Shaping a minibinder against an archaeal DUF211 protein

The target was a DUF211 domain-containing protein from Archaea, and its sequence here may represent just one domain.

Target sequence: MGNIKKLVLDVLKPHTPVIIEMAEMLSDIKRVSGVSIFLTEVDQDTEKVKVVIEGNNLKYDKVLEVIRKCGGAVHSVDAVFAGETIVHEVETPQDK

Its site combined a helix, bearing hydrophobic I19, I20 and A23 and acidic E24 and D28, with a neighbouring strand region that included V35 through L39, V42 and E47. A 78-residue minibinder met this surface with two helices.

Starting binder: SNEEEELKRELIRLIRRLQRERRRLEEVKRKKREGGGGDEEEEEEAEELEREIEELQEEVQEAFQEYLEARRRRRRQQ

Backbone model:
């Protein structure tokens, strides 16, 4: 269980700055191989962005820490993708 | 580097444009809800904006990847 390879996050942030700073800091995380940020809503005082983070053995607490340092707040975790093979299917006896 | 700085400036311009277009789309959608719908001109405006935003979003994603890749190359050379 649990090599996280991709996170899809819904993030609320102020208009300025810093979508680019968030992308920079997320991309600098060693375990991260790709960052995509999609602007999904613009309100008078805030923006919602969808943040997609790809990598190997991602640590949610580290990602959250970086987002908070950039002024963002994670509103929801929309998806988590883990990449390990489920071993118990391989061991299922033939004579079930 | 000059390439990285130029890519960042282009990315900033594209993001600001995307923010403006999304703000305009939200305003058009708000008017449709308040007006009860059925205004053909408002529906056409919303559809055109959505198409423009989709194209612009693709440009932003390409610029993001180019900038972040250039930034990663600089960090590796340090």
């Amino acid at each position: 269980m649990g090599n996280i390879k991709k996170l899809v996050l819904d993030v609320l942030k102020p208009h300025t700055p810093v979508i680019i700073e968030m992308a920079e800091m997320l991309s600098d995380i060693k375990r991260v191989s790709g960052v995509s940020i999609f602007l999904t809503e613009v309100d008078q005082d805030t923006e919602k962005v969808k943040v997609v983070i790809e990598g190997n053995n991602l640590k949610y607490d580290k990602v959250l820490e970086v987002i908070r340092k950039c002024g963002g707040a994670v509103h929801s975790v929309d998806a988590v993708f883990a990449g390990e093979t489920i071993v118990h299917e391989v061991e299922t006896p033939q004579d079930k | 580097s000059n390439e990285e700085e130029e890519l960042k400036r282009e990315l900033i311009r594209l993001i600001r444009r995307l923010q403006r277009e999304r703000r305009r789309l939200e305003e058009v959608k708000r008017k449709k809800r308040e007006g009860g719908g059925g205004d053909e001109e408002e529906e056409e405006e919303a559809e055109e904006l959505e198409r423009e935003i989709e194209e612009l979003q693709e440009e932003v994603q390409e610029a993001f990847q180019e900038y972040l890749e250039a930034r990663r190359r600089r960090r590796r050379q340090q």

All structures and outcomes here were computed, and no affinity was measured. Each trial mutated the best binder so far, called the reference, and was compared with it.

Trial 1 introduced F64M and E69R in the second helix, and the design was predicted to bind better. F64 had rested on the target's A23 and I37, whereas M64 lay against I19, S36 and I37. Position 69 made no steady contact either way, so flexible methionine was the likelier cause, though it was not tested alone. Both mutations entered the reference.

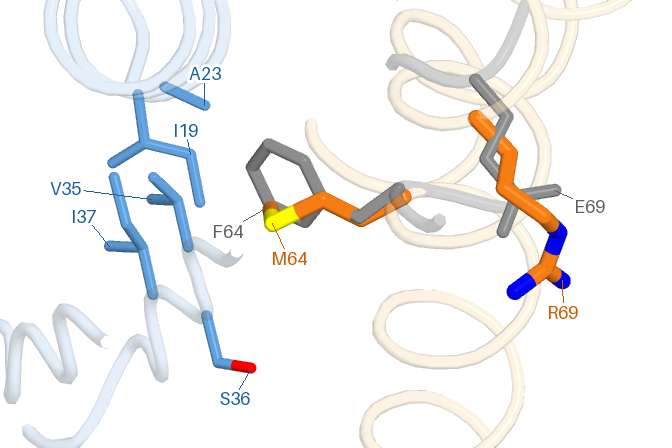
F64M and E69R near target I19, A23, S36 and I37, with old side chains in gray, new ones in orange and target residues in blue. Dashes in these pictures mark polar contacts in a single prediction; the text goes by what most predictions agree on, which may be fewer bonds.

Trial 2, with I15L, Q65Y and R71V, was predicted to bind far worse, and no reliable complex emerged. In the reference, I15 covered the target's I19 and I20, Q65 hydrogen-bonded to its V35 backbone and S36, and R71 formed salt bridges with its E24 and D28. Valine could not supply that charge, but any of the mutations might have contributed.

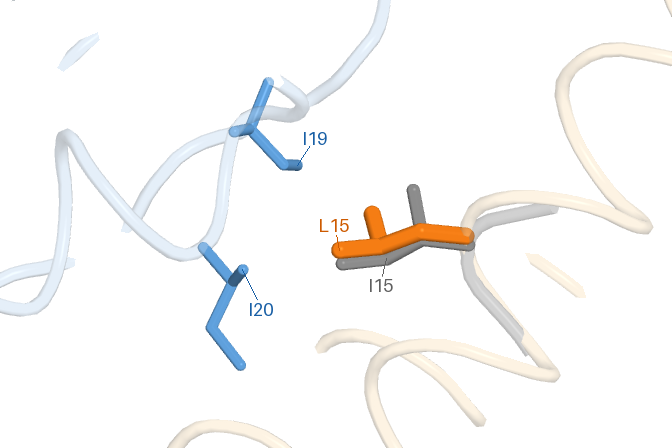
I15L beside target I19 and I20, with the variant laid onto the earlier pose.

In trial 3, I15A, Q19K and R71Q gave far worse predicted binding, again without a trustworthy placement. Alanine offered less surface to the target's I19 and I20, and glutamine had no charge for its acidic helix. Lysine might have replaced the hydrogen bond from Q19 to target E47 with a salt bridge, but there was no dependable structure to check.

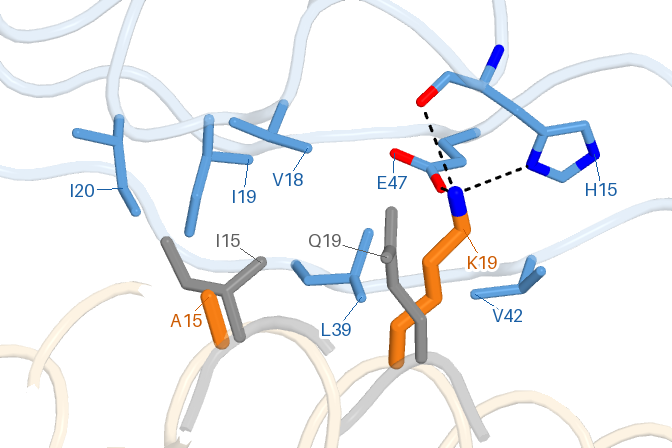
Q19K and I15A, with target residues including I19, I20, L39 and E47.

Trial 4 paired M64I with Y67F and was predicted to bind far worse. The shorter, branched I64 kept target I37 but lost I19 and S36. F67 still lay on target I20 and E24 but lacked the hydroxyl that had hydrogen-bonded to E24, and the binder's R75 stopped packing against D28. These conservative-looking substitutions had apparently removed useful reach, useful polarity, or both.

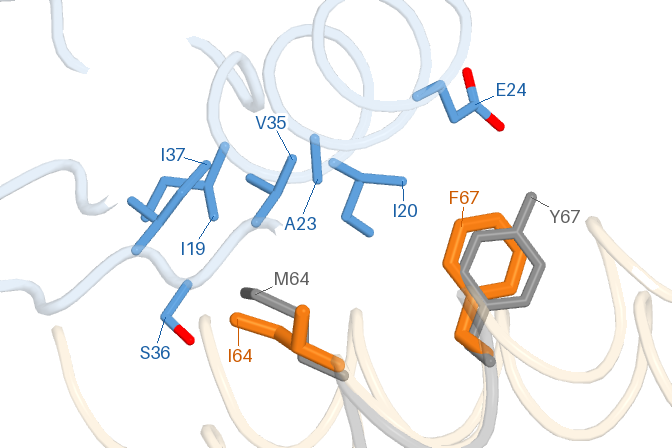
M64I and Y67F facing target I19, I20, E24, S36 and I37.

For trial 5, I15R, Q65E and L68F, the prediction was far worse binding, with no dependable pose. Arginine brought charge to a position facing the target's hydrophobic I19 and I20. Glutamate could not donate hydrogen bonds as Q65 could, and phenylalanine added bulk where L68 had met target A23. Each was a plausible liability.

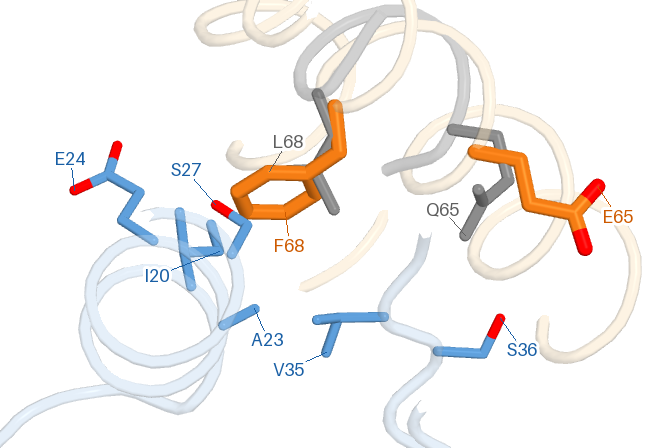
L68F and Q65E near target A23, S27, V35 and S36.

Trial 6 combined Q57F and R71S, and predicted binding was far worse. The binder could not be placed with confidence. Since trial 1, Q57 had hydrogen-bonded to the backbone of target L39, which a phenyl ring could not do, while serine was too short and uncharged to replace the salt bridges of R71.

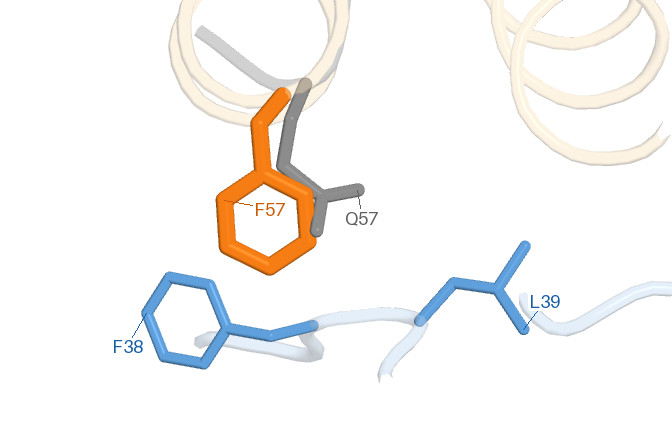
Q57F next to target F38 and L39.

Q61I, R71L and R72S made up trial 7, which was predicted to bind far worse and yielded no convincing complex. Q61 had hydrogen-bonded to the target's I37 backbone and leaned on F38, and R72 had hydrogen-bonded to its S27. With R71 also replaced, the second helix had probably surrendered too much polar anchoring at once.

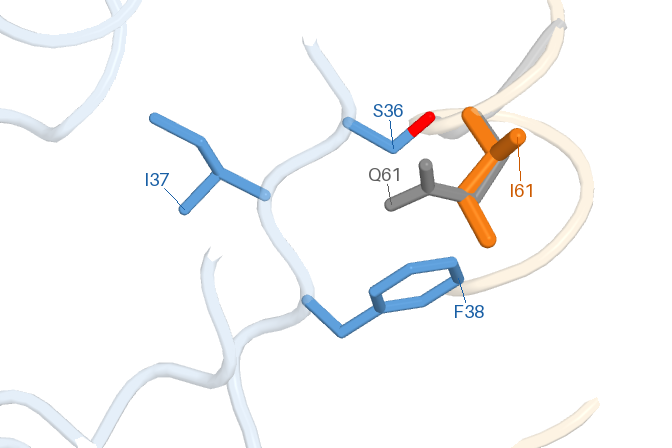
Q61I by target S36, I37 and F38, with the variant laid onto the earlier pose.

Trial 8 brought L11S and Q61N, and the design was predicted to bind better. S11 only grazed target I20, where leucine had packed, and N61 kept F38 but lost the hydrogen bond to the I37 backbone. Meanwhile, the binder's M64 traded target I37 for I20, and its L68 gained E24. Smaller side chains may have let the helices settle differently, although the contacts did not clearly explain the gain. Both mutations were carried forward.

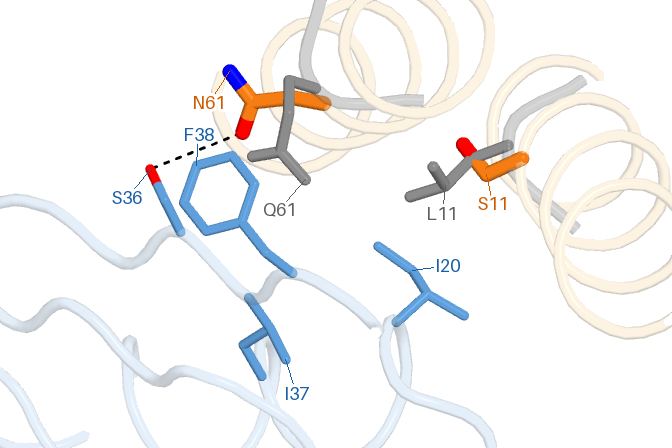
Q61N and L11S with target I20, S36, I37 and F38.

Trial 9, Q19M and R23A in the first helix, was predicted to bind about as well as the reference. M19 gave up the hydrogen bond to target E47, stayed on L39 and added H15, while A23 scarcely reached V42, on which arginine had rested. New packing may have offset the losses. The reference stayed.

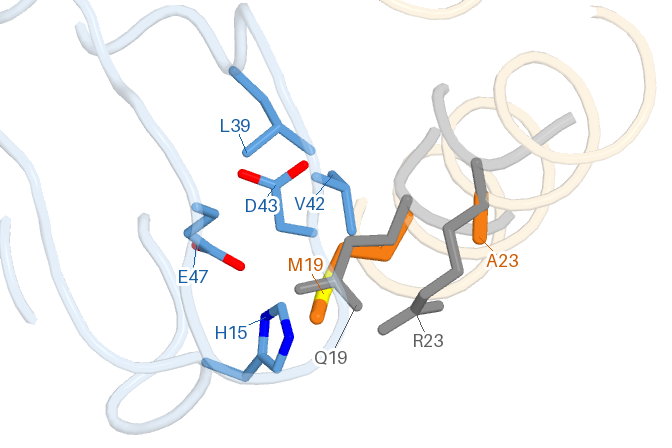
Q19M and R23A near target H15, L39, V42 and E47.

With K8R, Y67E and R71K, trial 10 was predicted to bind far worse, and its placement was unreliable. K8 and R71 had formed salt bridges with target E24 and D28, respectively, and both replacements stayed positive. Y67E, however, swapped a ring that covered target I20 and hydrogen-bonded to E24 for a negative charge. Repulsion was a reasonable suspect, though lysine at 71 was not cleared.

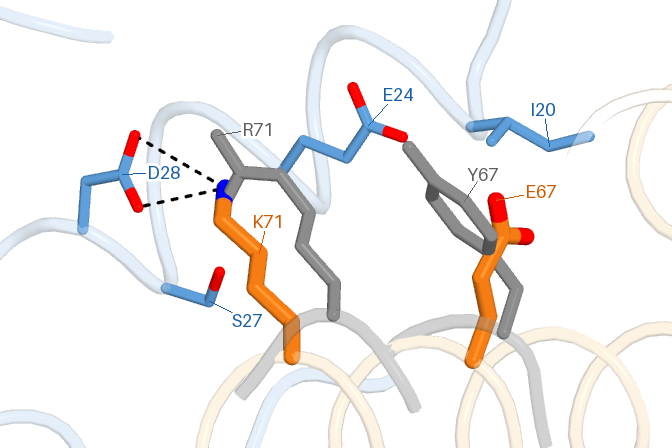
R71K and Y67E opposite target I20, E24, S27 and D28.

Trial 11 made L18K, Q19M and Q57H, and was predicted to bind worse. K18 hydrogen-bonded to the backbone of target L39 in place of leucine's packing. M19 moved from target L39 and E47 to H15 and V42, and H57 exchanged the L39 backbone bond for contact with F38. Leaving L39 without its hydrophobic cover may have been the cost.

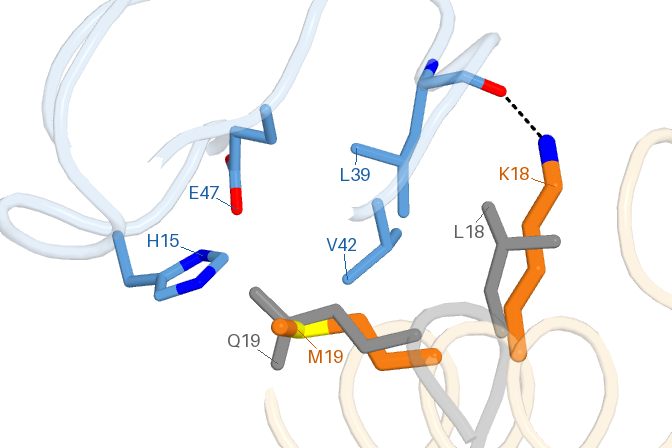
Q19M and L18K around target H15, L39, V42 and E47.

R22K and M64P, in trial 12, led to far worse predicted binding. R22 had hydrogen-bonded to the backbone of target L39 and T40 and packed on both and on V42, whereas lysine merely brushed E41 and V42. P64 still touched target I19 and I20, but proline lacks a backbone amide hydrogen and could have strained the second helix.

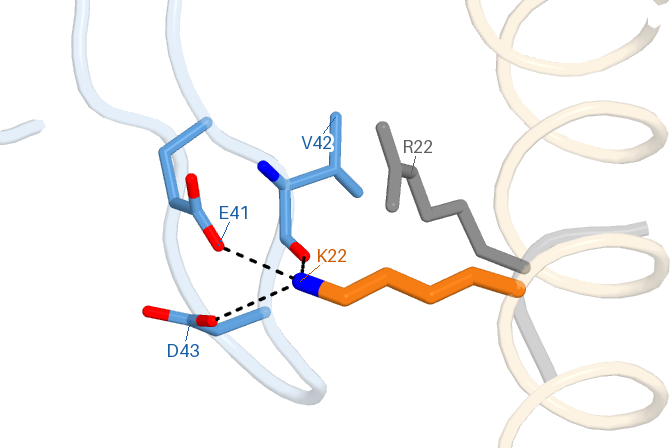
R22K near target E41, V42 and D43, with the old binder laid onto the new pose.

Trial 13 introduced I15L, Q57E and R72K, and was predicted to bind worse. L15 kept target I19 and I20 and added V18, so leucine could be accommodated here. K72 hydrogen-bonded to the backbone of target S33, which arginine had only skimmed. The visible loss was at E57, which no longer bonded to the target's L39 backbone and brought another negative charge toward an acidic surface.

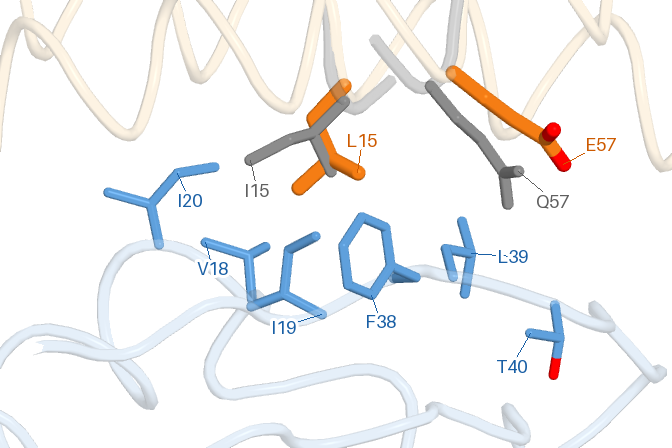
I15L and Q57E with target V18, I19, I20, F38 and L39.

Predicted binding was also worse in trial 14, with V60A and L68Q. A60 lost valine's faint contact with target I19. Q68 only brushed its neighbours where leucine had sat against target A23 and E24, and the binder's Q65 lost its bond to the V35 backbone. A polar amide was probably a poor substitute over the target's small, nonpolar A23.

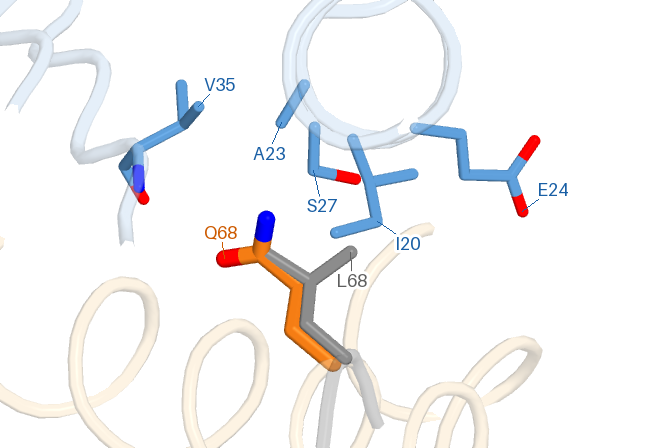
L68Q among target I20, A23, E24, S27 and V35.

Trial 15, Q57H and N61D, left predicted binding about the same. H57 rested on target F38 instead of bonding to the L39 backbone, while D61 left F38 and barely reached S36. The binder's I15 gained target V18, and its Q19 bonded to the H15 backbone, perhaps compensating. Neither mutation was kept.

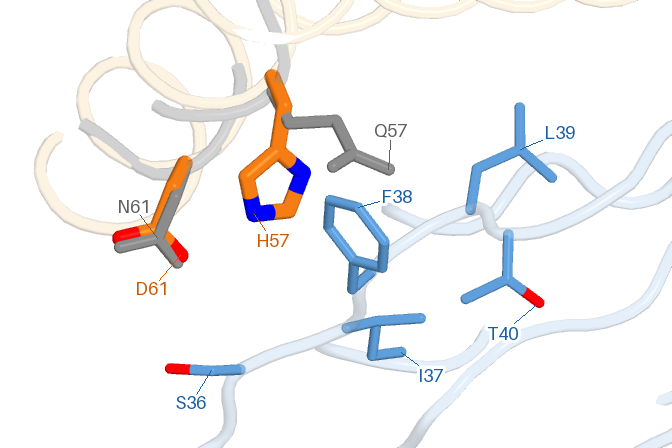
Q57H and N61D along target S36 through T40.

Q57N and Y67H followed in trial 16, with essentially unchanged predicted binding. N57 lost the backbone bond to target L39, but H67 reproduced tyrosine's packing on I20 and E24 and its hydrogen bond to E24. Set beside Y67F and Y67E, this suggested that a ring with a hydrogen-bond donor suited the position. The reference remained.

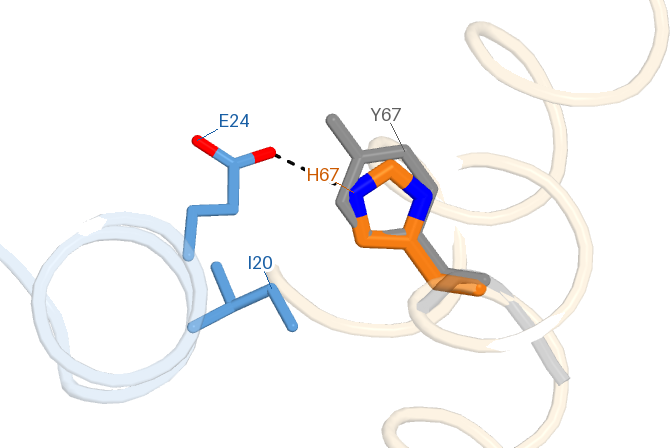
Y67H against target I20 and E24.

Trial 17 joined R22Q to V60W and was predicted to bind far worse. Q22 kept the backbone bond to target T40 but lost the one to L39. W60 reached target I19 and I37, yet the binder's I15 lost I20 and its M64 lost I19. The large indole may have displaced better-fitting neighbours.

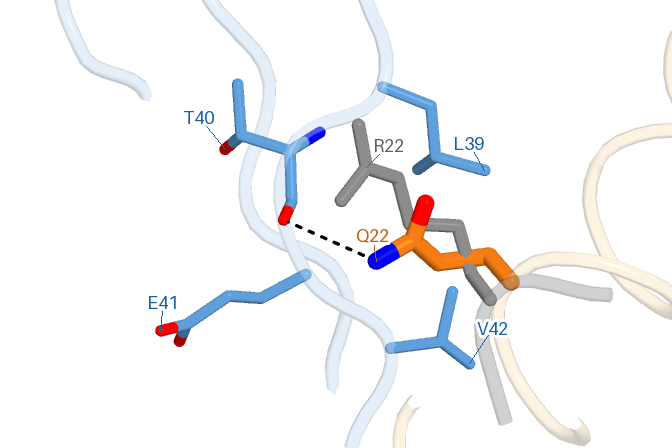
R22Q beside target L39, T40, E41 and V42.

In trial 18, I12M, L18W and L68V were predicted to bind far worse, without a credible pose. I12 had only lightly touched target V18 and I20. Tryptophan may have been too large for the place of L18 on target L39, and valine, shorter and less favourable in helices, may have served poorly against target A23 and E24.

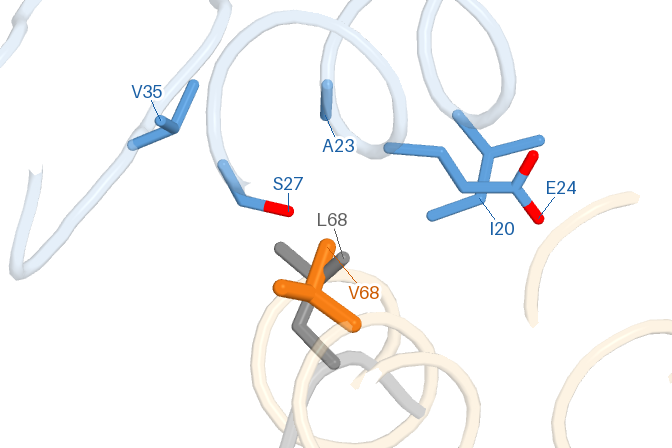
L68V near target I20, A23 and E24, with the variant laid onto the earlier pose.

Trial 19 made S11T, R22A and Q57N, and was predicted to bind better. Threonine, with its extra methyl group, restored packing on target I20, which the binder's K8 also reached. N57 held the target's L39 backbone and added F38, a fit absent in trial 16. A22 retained only target V42, so the arginine's hydrogen bonds were dispensable in this combination, casting suspicion on M64P and V60W in the earlier trials at 22. The gain came despite the binder's E26 approaching the like-charged target D43, and no single mutation could be credited. All three were kept.

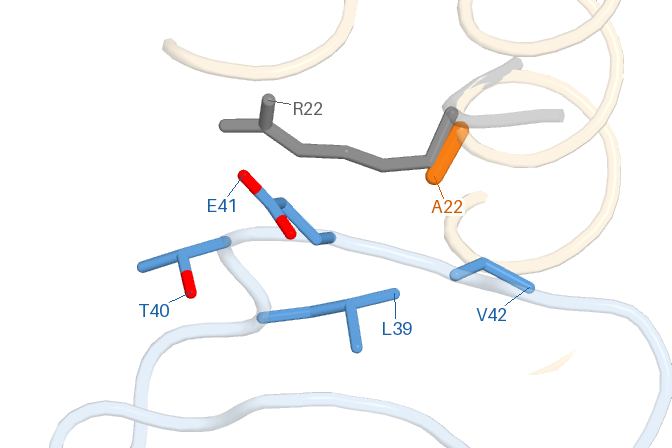
R22A facing target L39, T40, E41 and V42.

This was the best design overall. It carried L11T, R22A, Q57N, Q61N, F64M and E69R relative to the start, and was predicted to bind far better than that design, with a confidently modelled interface.

Final binder: SNEEEELKRETIRLIRRLQREARRLEEVKRKKREGGGGDEEEEEEAEELEREIEELNEEVNEAMQEYLRARRRRRRQQ

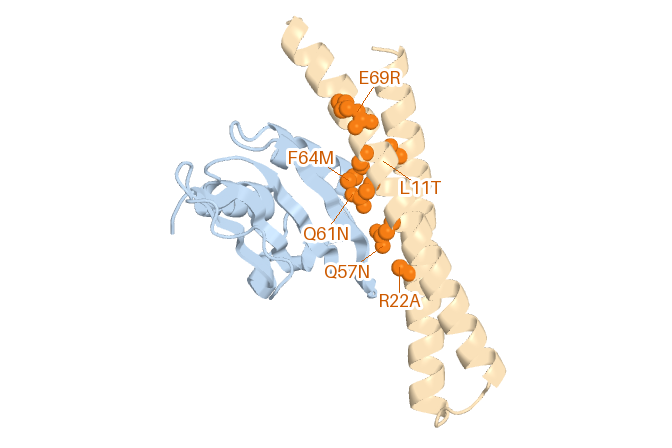
The whole final complex, with the target pale blue, the binder pale orange and side chains that differ from the start as orange spheres.

So what did this target want? With the caution that mutations always came in groups, the predictions favored hydrophobic cover for its I19, I20 and A23, supplied by the binder's I15, a flexible M64 and L68, with T11 and I12 alongside. They also favored leucine at binder position 18 over target L39, while position 22 could be as small as alanine.

Along the target's strand, the favored side chains were neutral amides: the binder's N57, N61 and Q65 bonded to the backbone of L39, I37 and V35, and its Q19 reached target E47. Opposite the target's E24 and D28, the predictions favored positive K8, R71 and R75, with tyrosine or histidine at 67. Every variant lacking R71 lost a reliable pose, even with lysine there, so that arginine was the most prudent residue to preserve. The changes to avoid, by these predictions, were charged or polar groups at binder positions 15, 18 and 68, an acid at 67, bulky rings at 18 or 60, and proline within the second helix.